# Side-chain preferences of a minibinder against a flavin reductase-like protein

A tryptophan, with its broad indole ring, was the most distinctive residue of the site studied here. It lay on a helix of the target, a flavin reductase-like domain-containing protein from Actinomycetes, near a proline-rich loop and an arginine. The binder was a helical miniprotein of 84 residues. All structures and outcomes below were computed, and they remain plausible predictions untested by experiment.

Target sequence: MSIHSDHPFLPPRDRRDPVRRLRGLMPSPVTIWTSAEGTTRDGWTISSVLVADGEPAELVALVDEDSDWWDLFRRTELATVNVLRQGQGWLSDVFARVAPSPGGPFRTGEWSDDAHGPRLVHAAAWAGVRLVDADPGHAGWGLLVRAVVESLELPESEMEALEHRRGRYL

Starting binder sequence: SEEVRRNGLKLFRYLLERAKEEGNDEALSEIEEFKEYLDNPEFIKYVYEVYEFLKDRPELSFERQAELFLKAMEDFENYYKKNQ

Structure prediction before any mutation:
């Protein structure tokens, strides 16, 4: 989750918060959105994400406006959306900043360069996206971000996507 | 630096001692496998960065602290071997 203060995969401090309990009952995809500019690269785990069918198709996400990645994405207007697969929970934790990442988060996993942003070599899928509006409104505590899908690469064989439900990866 | 070494070693010892106190033989064995890297300054820097992360999160259980430590050390080991 890109929302402030609490990692989306940890138990909430207030275990009686009904909205957080509702969120925990809803399986969500796990993605890492990455961007780069010159020698700078950054990324952030986002699990509040939807695919909006259309021509062009779009992705809709809740984004933490205080993340260093958002500042970079807003500036470049480009990102690679790396869809995580089962077994990649550590990568998700690292890019959500709820796990230590000595030497920086890109030392976890294998990454290649791409025009939209670093691609996770072993991701389940990749979407190259372009930001629609650099000054989006809010939905709850997060920015309601829209991004147009400019390219897609899906594996030839289906893989199980990493999901998050009730503070666990599935 | 001296602070990095001191605090990195502090975390390493703490995790070993806590694993022994709780009778967690699996965690103890896994942590002990990284003793061979204690003379490596880059390893100590990794341990120090984990120390910095954990010191502000006292609510984490020992099991979670050990898990985070061991996964970060696996990242170190993968990086170190790739760059040898």
């Amino acid at each position: 989750m890109s929302i402030h203060s609490d990692h989306p995969f940890l138990p909430p401090r207030d275990r009686r918060d009904p909205v957080r309990r509702l969120r925990g009952l809803m399986p969500s995809p796990v993605t890492i959105w990455t961007s780069a500019e010159g020698t700078t690269r950054d990324g952030w785990t986002i699990s509040s994400v939807l695919v909006a069918d259309g021509e062009p198709a779009e992705l809709v996400a809740l984004v933490d406006e205080d993340s260093d990645w958002w500042d970079l994405f807003r500036r470049t207007e480009l990102a690679t959306v790396n869809v995580l697969r089962q077994g990649q929970g550590w990568l998700s934790d690292v890019f959500a900043r709820v796990a230590p990442s000595p030497g920086g988060p890109f030392r976890t996993g294998e990454w290649s360069d791409d025009a939209h942003g670093p691609r996770l070599v072993h991701a389940a899928a990749w979407a190259g996206v372009r930001l629609v509006d650099a000054d989006p409104g809010h939905a709850g505590w997060g920015l309601l971000v829209r991004a147009v899908v400019e390219s897609l690469e899906l594996p030839e064989s289906e893989m199980e996507a990493l999901e998050h439900r009730r503070g666990r990866y599935l | 630096s001296e602070e990095v070494r001191r605090n990195g070693l502090k975390l390493f010892r703490y995790l070993l001692e806590r694993a022994k106190e709780e009778g967690n033989d699996e965690a103890l064995s896994e942590i002990e496998e990284f003793k061979e890297y204690l003379d490596n300054p880059e390893f100590i820097k990794y341990v120090y960065e984990v120390y910095e992360f954990l010191k502000d999160r006292p609510e984490l259980s020992f099991e979670r602290q050990a898990e985070l430590f061991l996964k970060a050390m696996e990242d170190f080991e993968n990086y170190y071997k790739k760059n040898q």

In the starting model, binder helix 3 ran along the target loop from Val98 to Gly103, helix 4 covered target Trp90, and both reached target Arg107. Each variant was made from the running best, initially the starting design, and its mutations were carried forward only if predicted binding improved. All mutations were in the binder.

## 1. Arg13→Ala

The Arg13→Ala variant was assessed first, and its predicted binding was on par with that of the starting design. This helix 1 position made no lasting contact with the target as either arginine or alanine, which probably explained why a long, charged side chain could be removed with little effect. The mutation was not kept.

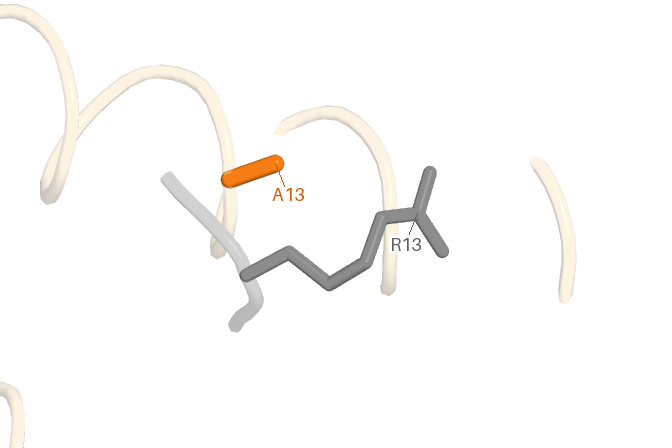
Binder Arg13→Ala, with the old side chain gray and the new one orange; target residues, blue in close-ups, are too distant to appear here. Throughout, dashed lines are the polar contacts of just the one model drawn; a bond that most other predictions lack is treated as absent in the text.

## 2. Tyr46→Asp, Glu59→Gly and Tyr79→Asp

Together, Tyr46→Asp, Glu59→Gly and Tyr79→Asp left the binder's predicted hold on the target tighter, and this variant became the running best. On helix 3, Asp46 still rested against target Pro102 but replaced the tyrosine's hydrogen bond to target Arg107 with a salt bridge. On helix 4, Asp79 only grazed Arg107, against which Tyr79 had lain. In the intervening loop, Gly59 gave up a salt bridge to target Arg13.

Negative charge near the positive guanidinium group of Arg107 plausibly outweighed these losses, although no single mutation could be credited.

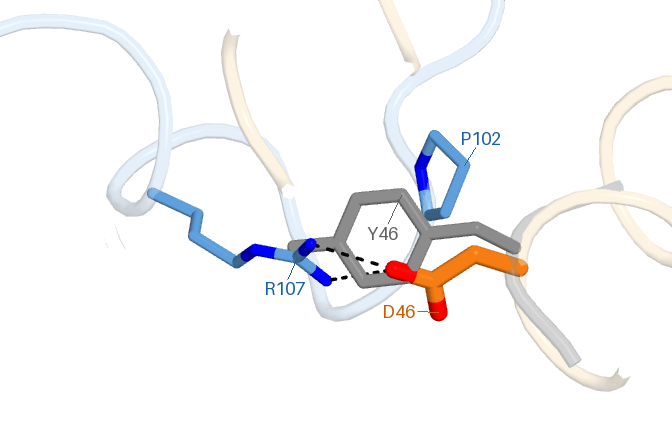
Binder Tyr46→Asp beside target Pro102 and Arg107.

## 3. Asp46→Glu, Glu49→Met and Arg64→Leu

The computed effect of Asp46→Glu, Glu49→Met and Arg64→Leu on binding was strongly unfavorable, and the binder could no longer be placed reliably on the target. The mutations lengthened the acid paired with target Arg107, removed a helix 3 charge beside target Pro102, and took away the helix 4 salt-bridge partner of target Asp93. Any of these might have contributed.

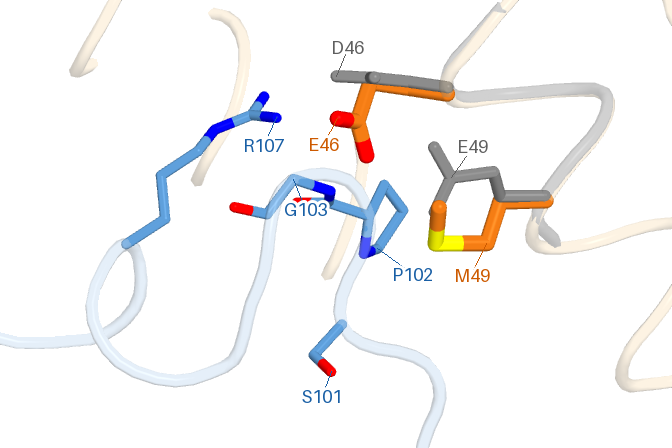
Binder Glu49→Met and Asp46→Glu, laid onto the earlier pose, with target Ser101, Pro102, Gly103 and Arg107.

## 4. Glu26→Ser

For the Glu26→Ser variant, modelled binding was about equal to that of the running best, which was retained. Neither side chain at this helix 2 position engaged the target steadily, so the interface had no evident use for the charge.

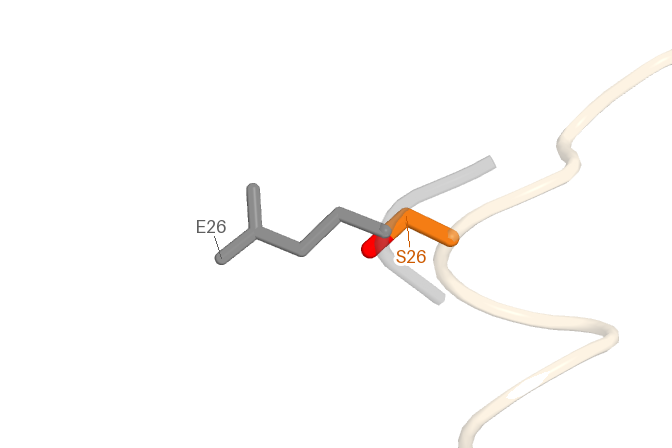
Binder Glu26→Ser, with no target residue near enough to be drawn.

## 5. Glu49→Lys

Glu49→Lys left the predicted hold far looser than that of the running best. The lysine preserved the contact with target Pro102 and even added a hydrogen bond to its backbone, but the binder shifted position. These contacts alone did not explain the loss. One possibility was that a positive charge was poorly tolerated on the face of helix 3 that approached target Arg107.

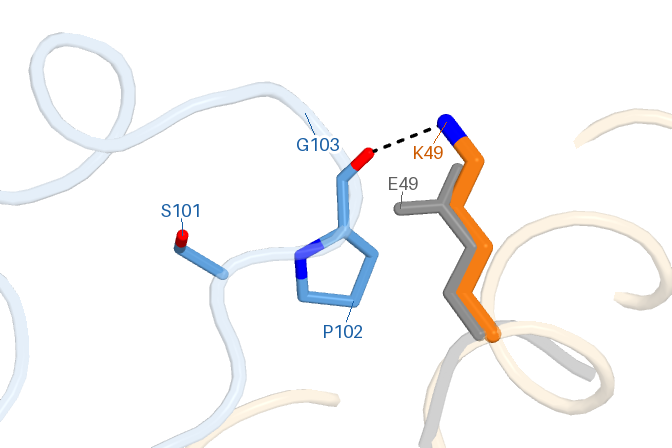
Binder Glu49→Lys beside target Ser101, Pro102 and Gly103.

## 6. Asp46→Glu, Phe53→Leu and Arg57→Met

Combining Asp46→Glu, Phe53→Leu and Arg57→Met had a severely adverse effect on predicted binding, and no dependable complex emerged. In the running best, Phe53 of helix 3 lay across target Val98, Ala99 and Pro100, while loop residue Arg57 just reached target Arg97. A smaller side chain at position 53 may have uncovered that nonpolar patch, and a longer acid at 46 may have fitted target Arg107 less well, but this variant could not separate the effects.

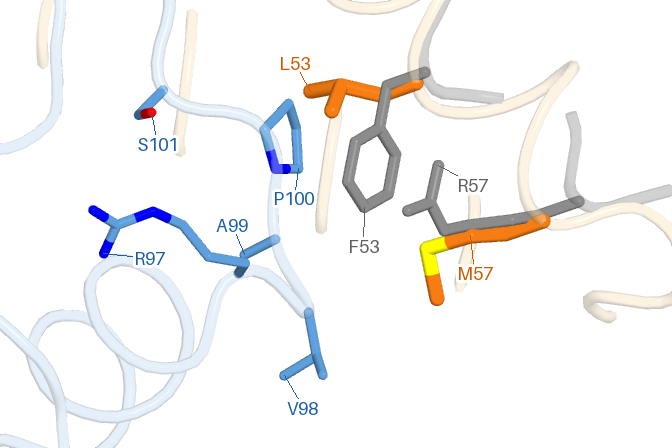
Binder Phe53→Leu and Arg57→Met, superposed on the earlier pose, with target Arg97 through Ser101.

## 7. Phe53→Leu

Phe53→Leu was then assessed alone, and its predicted binding was far weaker than that of the running best, with no trustworthy bound arrangement. This mutation was therefore sufficient for a large loss. Leucine is hydrophobic, but it is smaller than phenylalanine and lacks its flat face. Covering target Val98, Ala99 and Pro100 appeared to require the ring's breadth, and perhaps the favorable contact that aromatic rings make with proline.

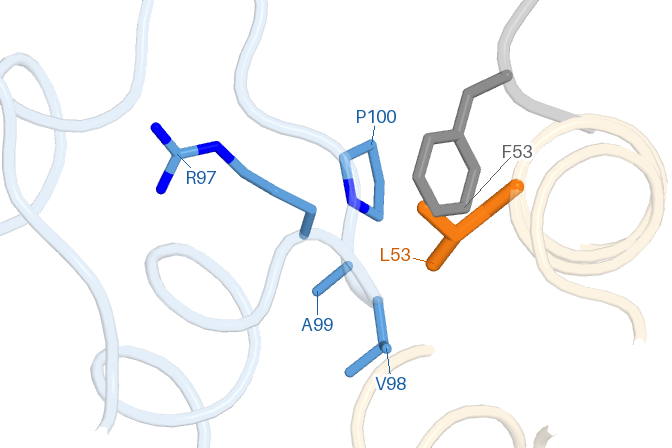
Binder Phe53→Leu with target Arg97, Val98, Ala99 and Pro100.

## 8. Asp46→Lys, Glu49→Gln and Lys71→Arg

Asp46→Lys, Glu49→Gln and Lys71→Arg greatly loosened the modelled hold and left the binder's position uncertain. Lys46 put a positive charge where an acid had paired with target Arg107, making repulsion a reasonable suspect. However, Gln49 also neutralized the side chain beside target Pro102, and Arg71 enlarged a helix 4 residue that had leaned on target Trp90.

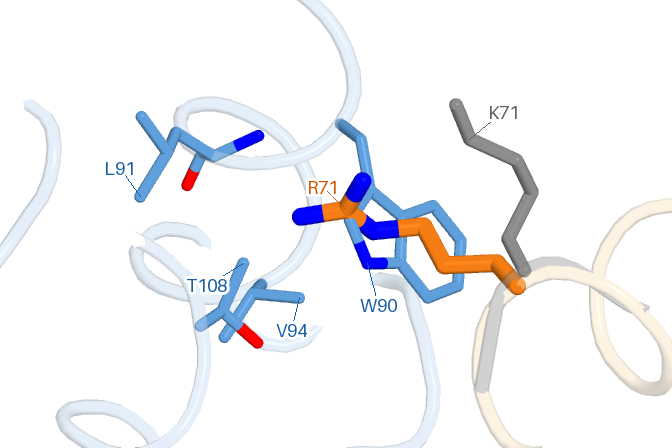
Binder Lys71→Arg, laid onto the earlier pose, with target Trp90, Leu91, Val94 and Thr108.

## 9. Arg57→Trp and Lys82→Ser

The predicted effect of Arg57→Trp and Lys82→Ser on binding was highly unfavorable, and no convincing complex was obtained. Both original residues were peripheral: Arg57 brushed target Arg97, and Lys82, near the end of helix 4, scarcely met target Glu110. Such slight contacts did not account for so large a loss, though a bulky indole may have been hard to accommodate in the binder loop.

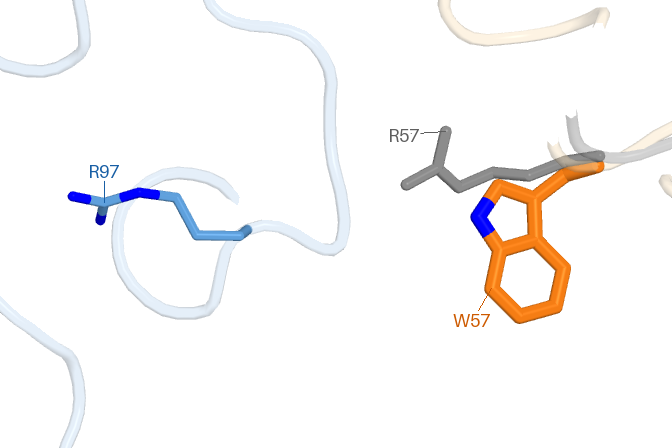
Binder Arg57→Trp, overlaid on the earlier pose, near target Arg97.

## 10. Arg64→Glu and Lys82→Val

In the variant carrying Arg64→Glu and Lys82→Val, computed binding was weaker than that of the running best. Neither new residue held a steady contact with the target. Glu64 abolished the salt bridge to target Asp93 and brought a like charge into its vicinity. This seemed a likelier cause than losing the faint contact between Lys82 and target Glu110, although neither mutation was tested alone.

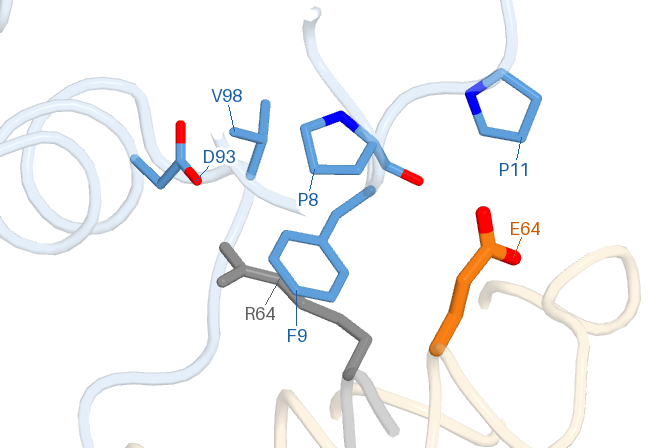
Binder Arg64→Glu with target Pro8, Phe9, Pro11, Asp93 and Val98.

## 11. Asp46→Thr, Glu49→Asp and Leu68→Gln

Asp46→Thr, Glu49→Asp and Leu68→Gln left the expected hold much looser, without a well-defined binding mode. Leu68 of helix 4 had nestled against target Trp90, Ala99 and Pro100, a largely nonpolar surface that would poorly repay an amide for shedding water. Thr46 also removed the charge facing target Arg107, and Asp49 shortened the side chain on target Pro102, so the loss may have had several sources.

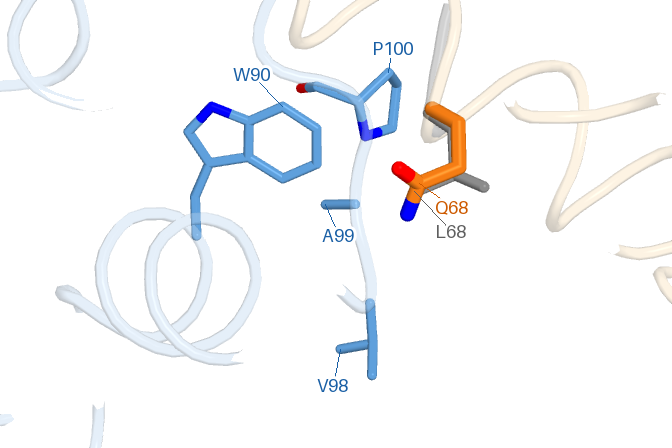
Binder Leu68→Gln, superposed on the earlier pose, with target Trp90, Val98, Ala99 and Pro100.

## 12. Phe53→Met and Leu68→Tyr

For Phe53→Met with Leu68→Tyr, the modelled effect on binding was strongly unfavorable, and the binder found no reliable position. Both original residues had touched target Ala99 and Pro100. Methionine, like leucine before it, removed the ring at position 53, which might alone have explained the result. Whether tyrosine could be tolerated beside target Trp90 remained open.

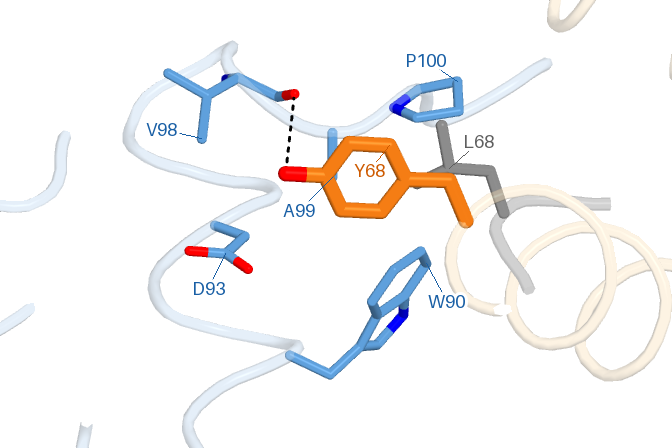
Binder Leu68→Tyr with target Trp90, Asp93, Val98, Ala99 and Pro100.

## 13. Leu68→His, Phe76→Tyr and Asp79→Arg

When Leu68→His, Phe76→Tyr and Asp79→Arg were assessed together, predicted binding was far weaker than that of the running best, and the complex was poorly defined. All three lay on helix 4. Histidine brought a polar ring to the position facing target Trp90, Ala99 and Pro100. Phe76 and Asp79 had both lightly touched target Arg107, which the new arginine may have repelled. Their separate contributions were unresolved.

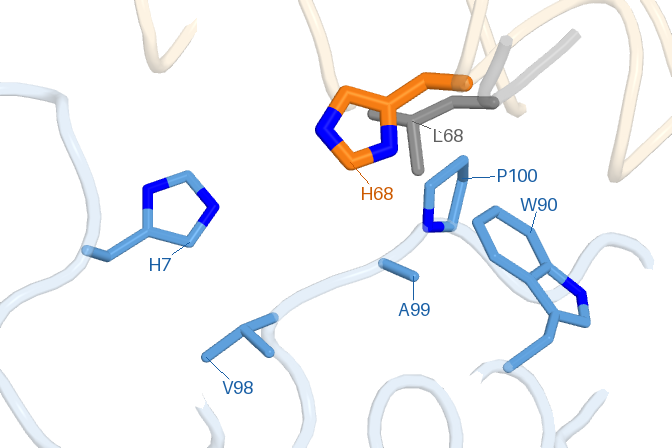
Binder Leu68→His with target His7, Trp90, Val98, Ala99 and Pro100.

## 14. Leu68→Phe and Met73→Ile

Leu68→Phe and Met73→Ile tightened the predicted hold, and both passed into the new running best. Phe68 met the same target residues as leucine had, Trp90, Ala99 and Pro100, while position 73, also on helix 4, had no stable target contact before or after. The binder shifted, bringing its Ala72 against target Pro100 and its Asp75 against target Arg107, at the cost of the hydrogen bond from Asp75 to Trp90.

A larger, wholly nonpolar ring probably suited the tryptophan and proline surfaces. An indirect contribution from Ile73, through the binder's own packing, could not be excluded.

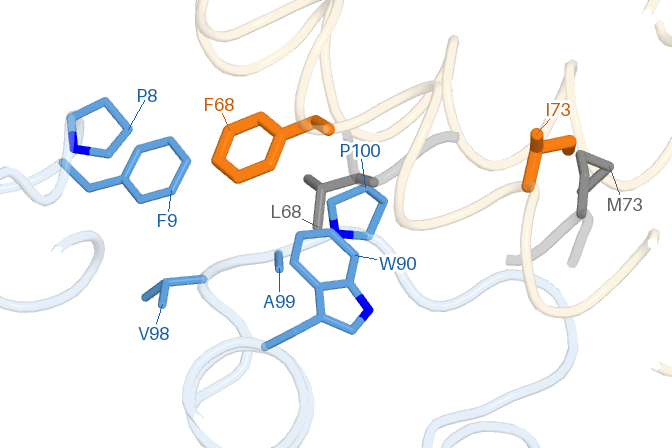
Binder Leu68→Phe and Met73→Ile with target Pro8, Phe9, Trp90, Val98, Ala99 and Pro100.

## 15. Arg57→Gln, Arg64→Asn and Asp75→Ser

The computed effect of Arg57→Gln, Arg64→Asn and Asp75→Ser on binding was unfavorable. Ser75 stayed against target Arg107 and hydrogen-bonded to its backbone, but lost the aspartate's packing and hydrogen bond with target Thr108. Gln57 lost a marginal contact with target Arg97. Arg64 by now had no steady target partner, and asparagine gained none. The contacts did not single out a cause.

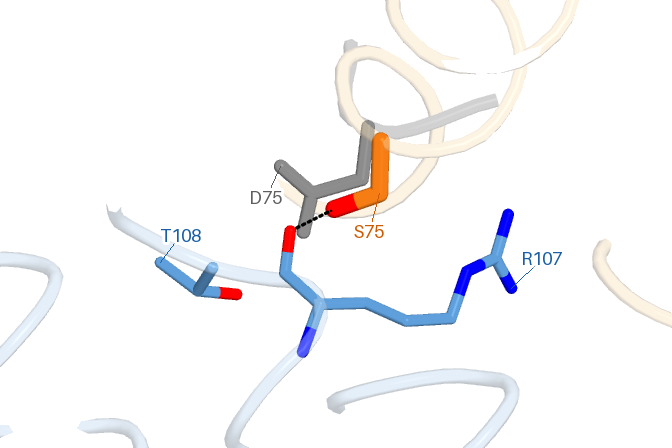
Binder Asp75→Ser beside target Arg107 and Thr108.

## 16. Asp75→Val

For the Asp75→Val variant, predicted binding was stronger than that of the running best, which it replaced. Valine lay against target Arg107 and, like serine, gave up the contacts with target Thr108, so that hydrogen bond was evidently dispensable. A small nonpolar side chain may have fitted the arginine's hydrocarbon stem while avoiding the cost of partly burying a carboxylate. Being next to a positive residue did not, by itself, make an acid the preferred choice.

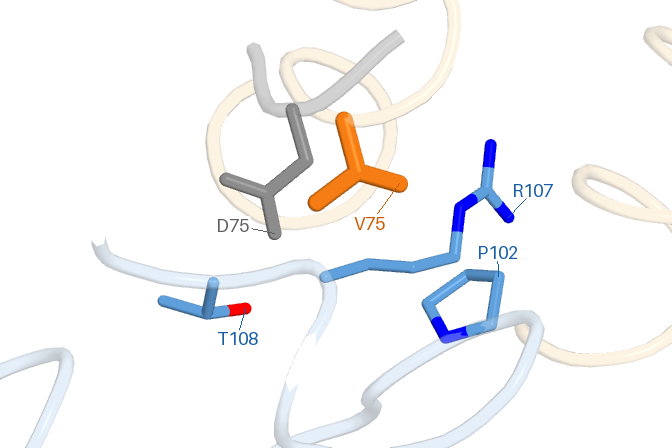
Binder Asp75→Val with target Pro102, Arg107 and Thr108.

## 17. Phe68→Asp

Phe68→Asp left the modelled hold far looser, with no credible placement of the binder, and was discarded. It exchanged the ring lying against target Trp90, Ala99 and Pro100 for a short, charged group. As the only mutation made alone at position 68, it gave the clearest indication that this site favored nonpolar bulk.

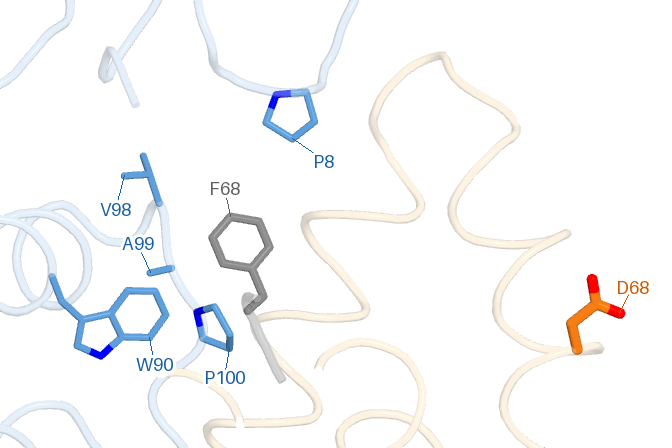
Binder Phe68→Asp, laid onto the earlier pose, with target Pro8, Trp90, Val98, Ala99 and Pro100.

## The final design and the target's preferences

The best design overall was variant 16, which carried Tyr46→Asp, Glu59→Gly, Leu68→Phe, Met73→Ile, Asp75→Val and Tyr79→Asp. Its predicted binding was far better than that of the starting design, and its interface was modelled with confidence.

Final binder sequence: SEEVRRNGLKLFRYLLERAKEEGNDEALSEIEEFKEYLDNPEFIKDVYEVYEFLKDRPGLSFERQAEFFLKAIEVFENDYKKNQ

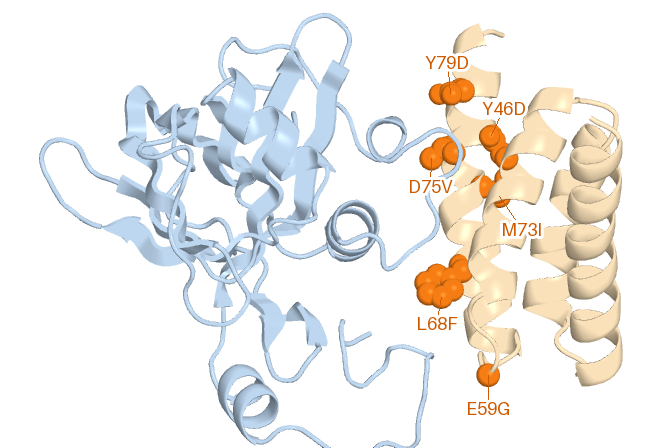
The final complex, with the target pale blue, the binder pale orange and the side chains that differ from the start as orange spheres.

The predictions favored a nonpolar center built around target Trp90 and the loop from Val98 to Pro102. Phenylalanine was preferred at binder positions 53 and 68, supported by the smaller Val50 and Ala72 against the two target prolines and by Lys71 against the tryptophan. At the margin, binder Arg57 and Leu60 rested on target Phe9 and Pro8, respectively.

Around target Arg107, the predictions favored acids alongside a small hydrophobic residue. Binder Asp46 and Asp79, introduced together, both formed salt bridges with it in the final model, while Val75 lay against it. Nearby, binder Glu49 touched target Pro102 and hydrogen-bonded to the backbone of target Gly103.

The mutations most clearly disfavored were leucine at binder position 53, aspartate at 68 and lysine at 49. Positive charges at 46 or 79, other polar residues at 68, an acid at 64 and tryptophan at 57 also appeared worth avoiding, though that evidence came only from combined mutations.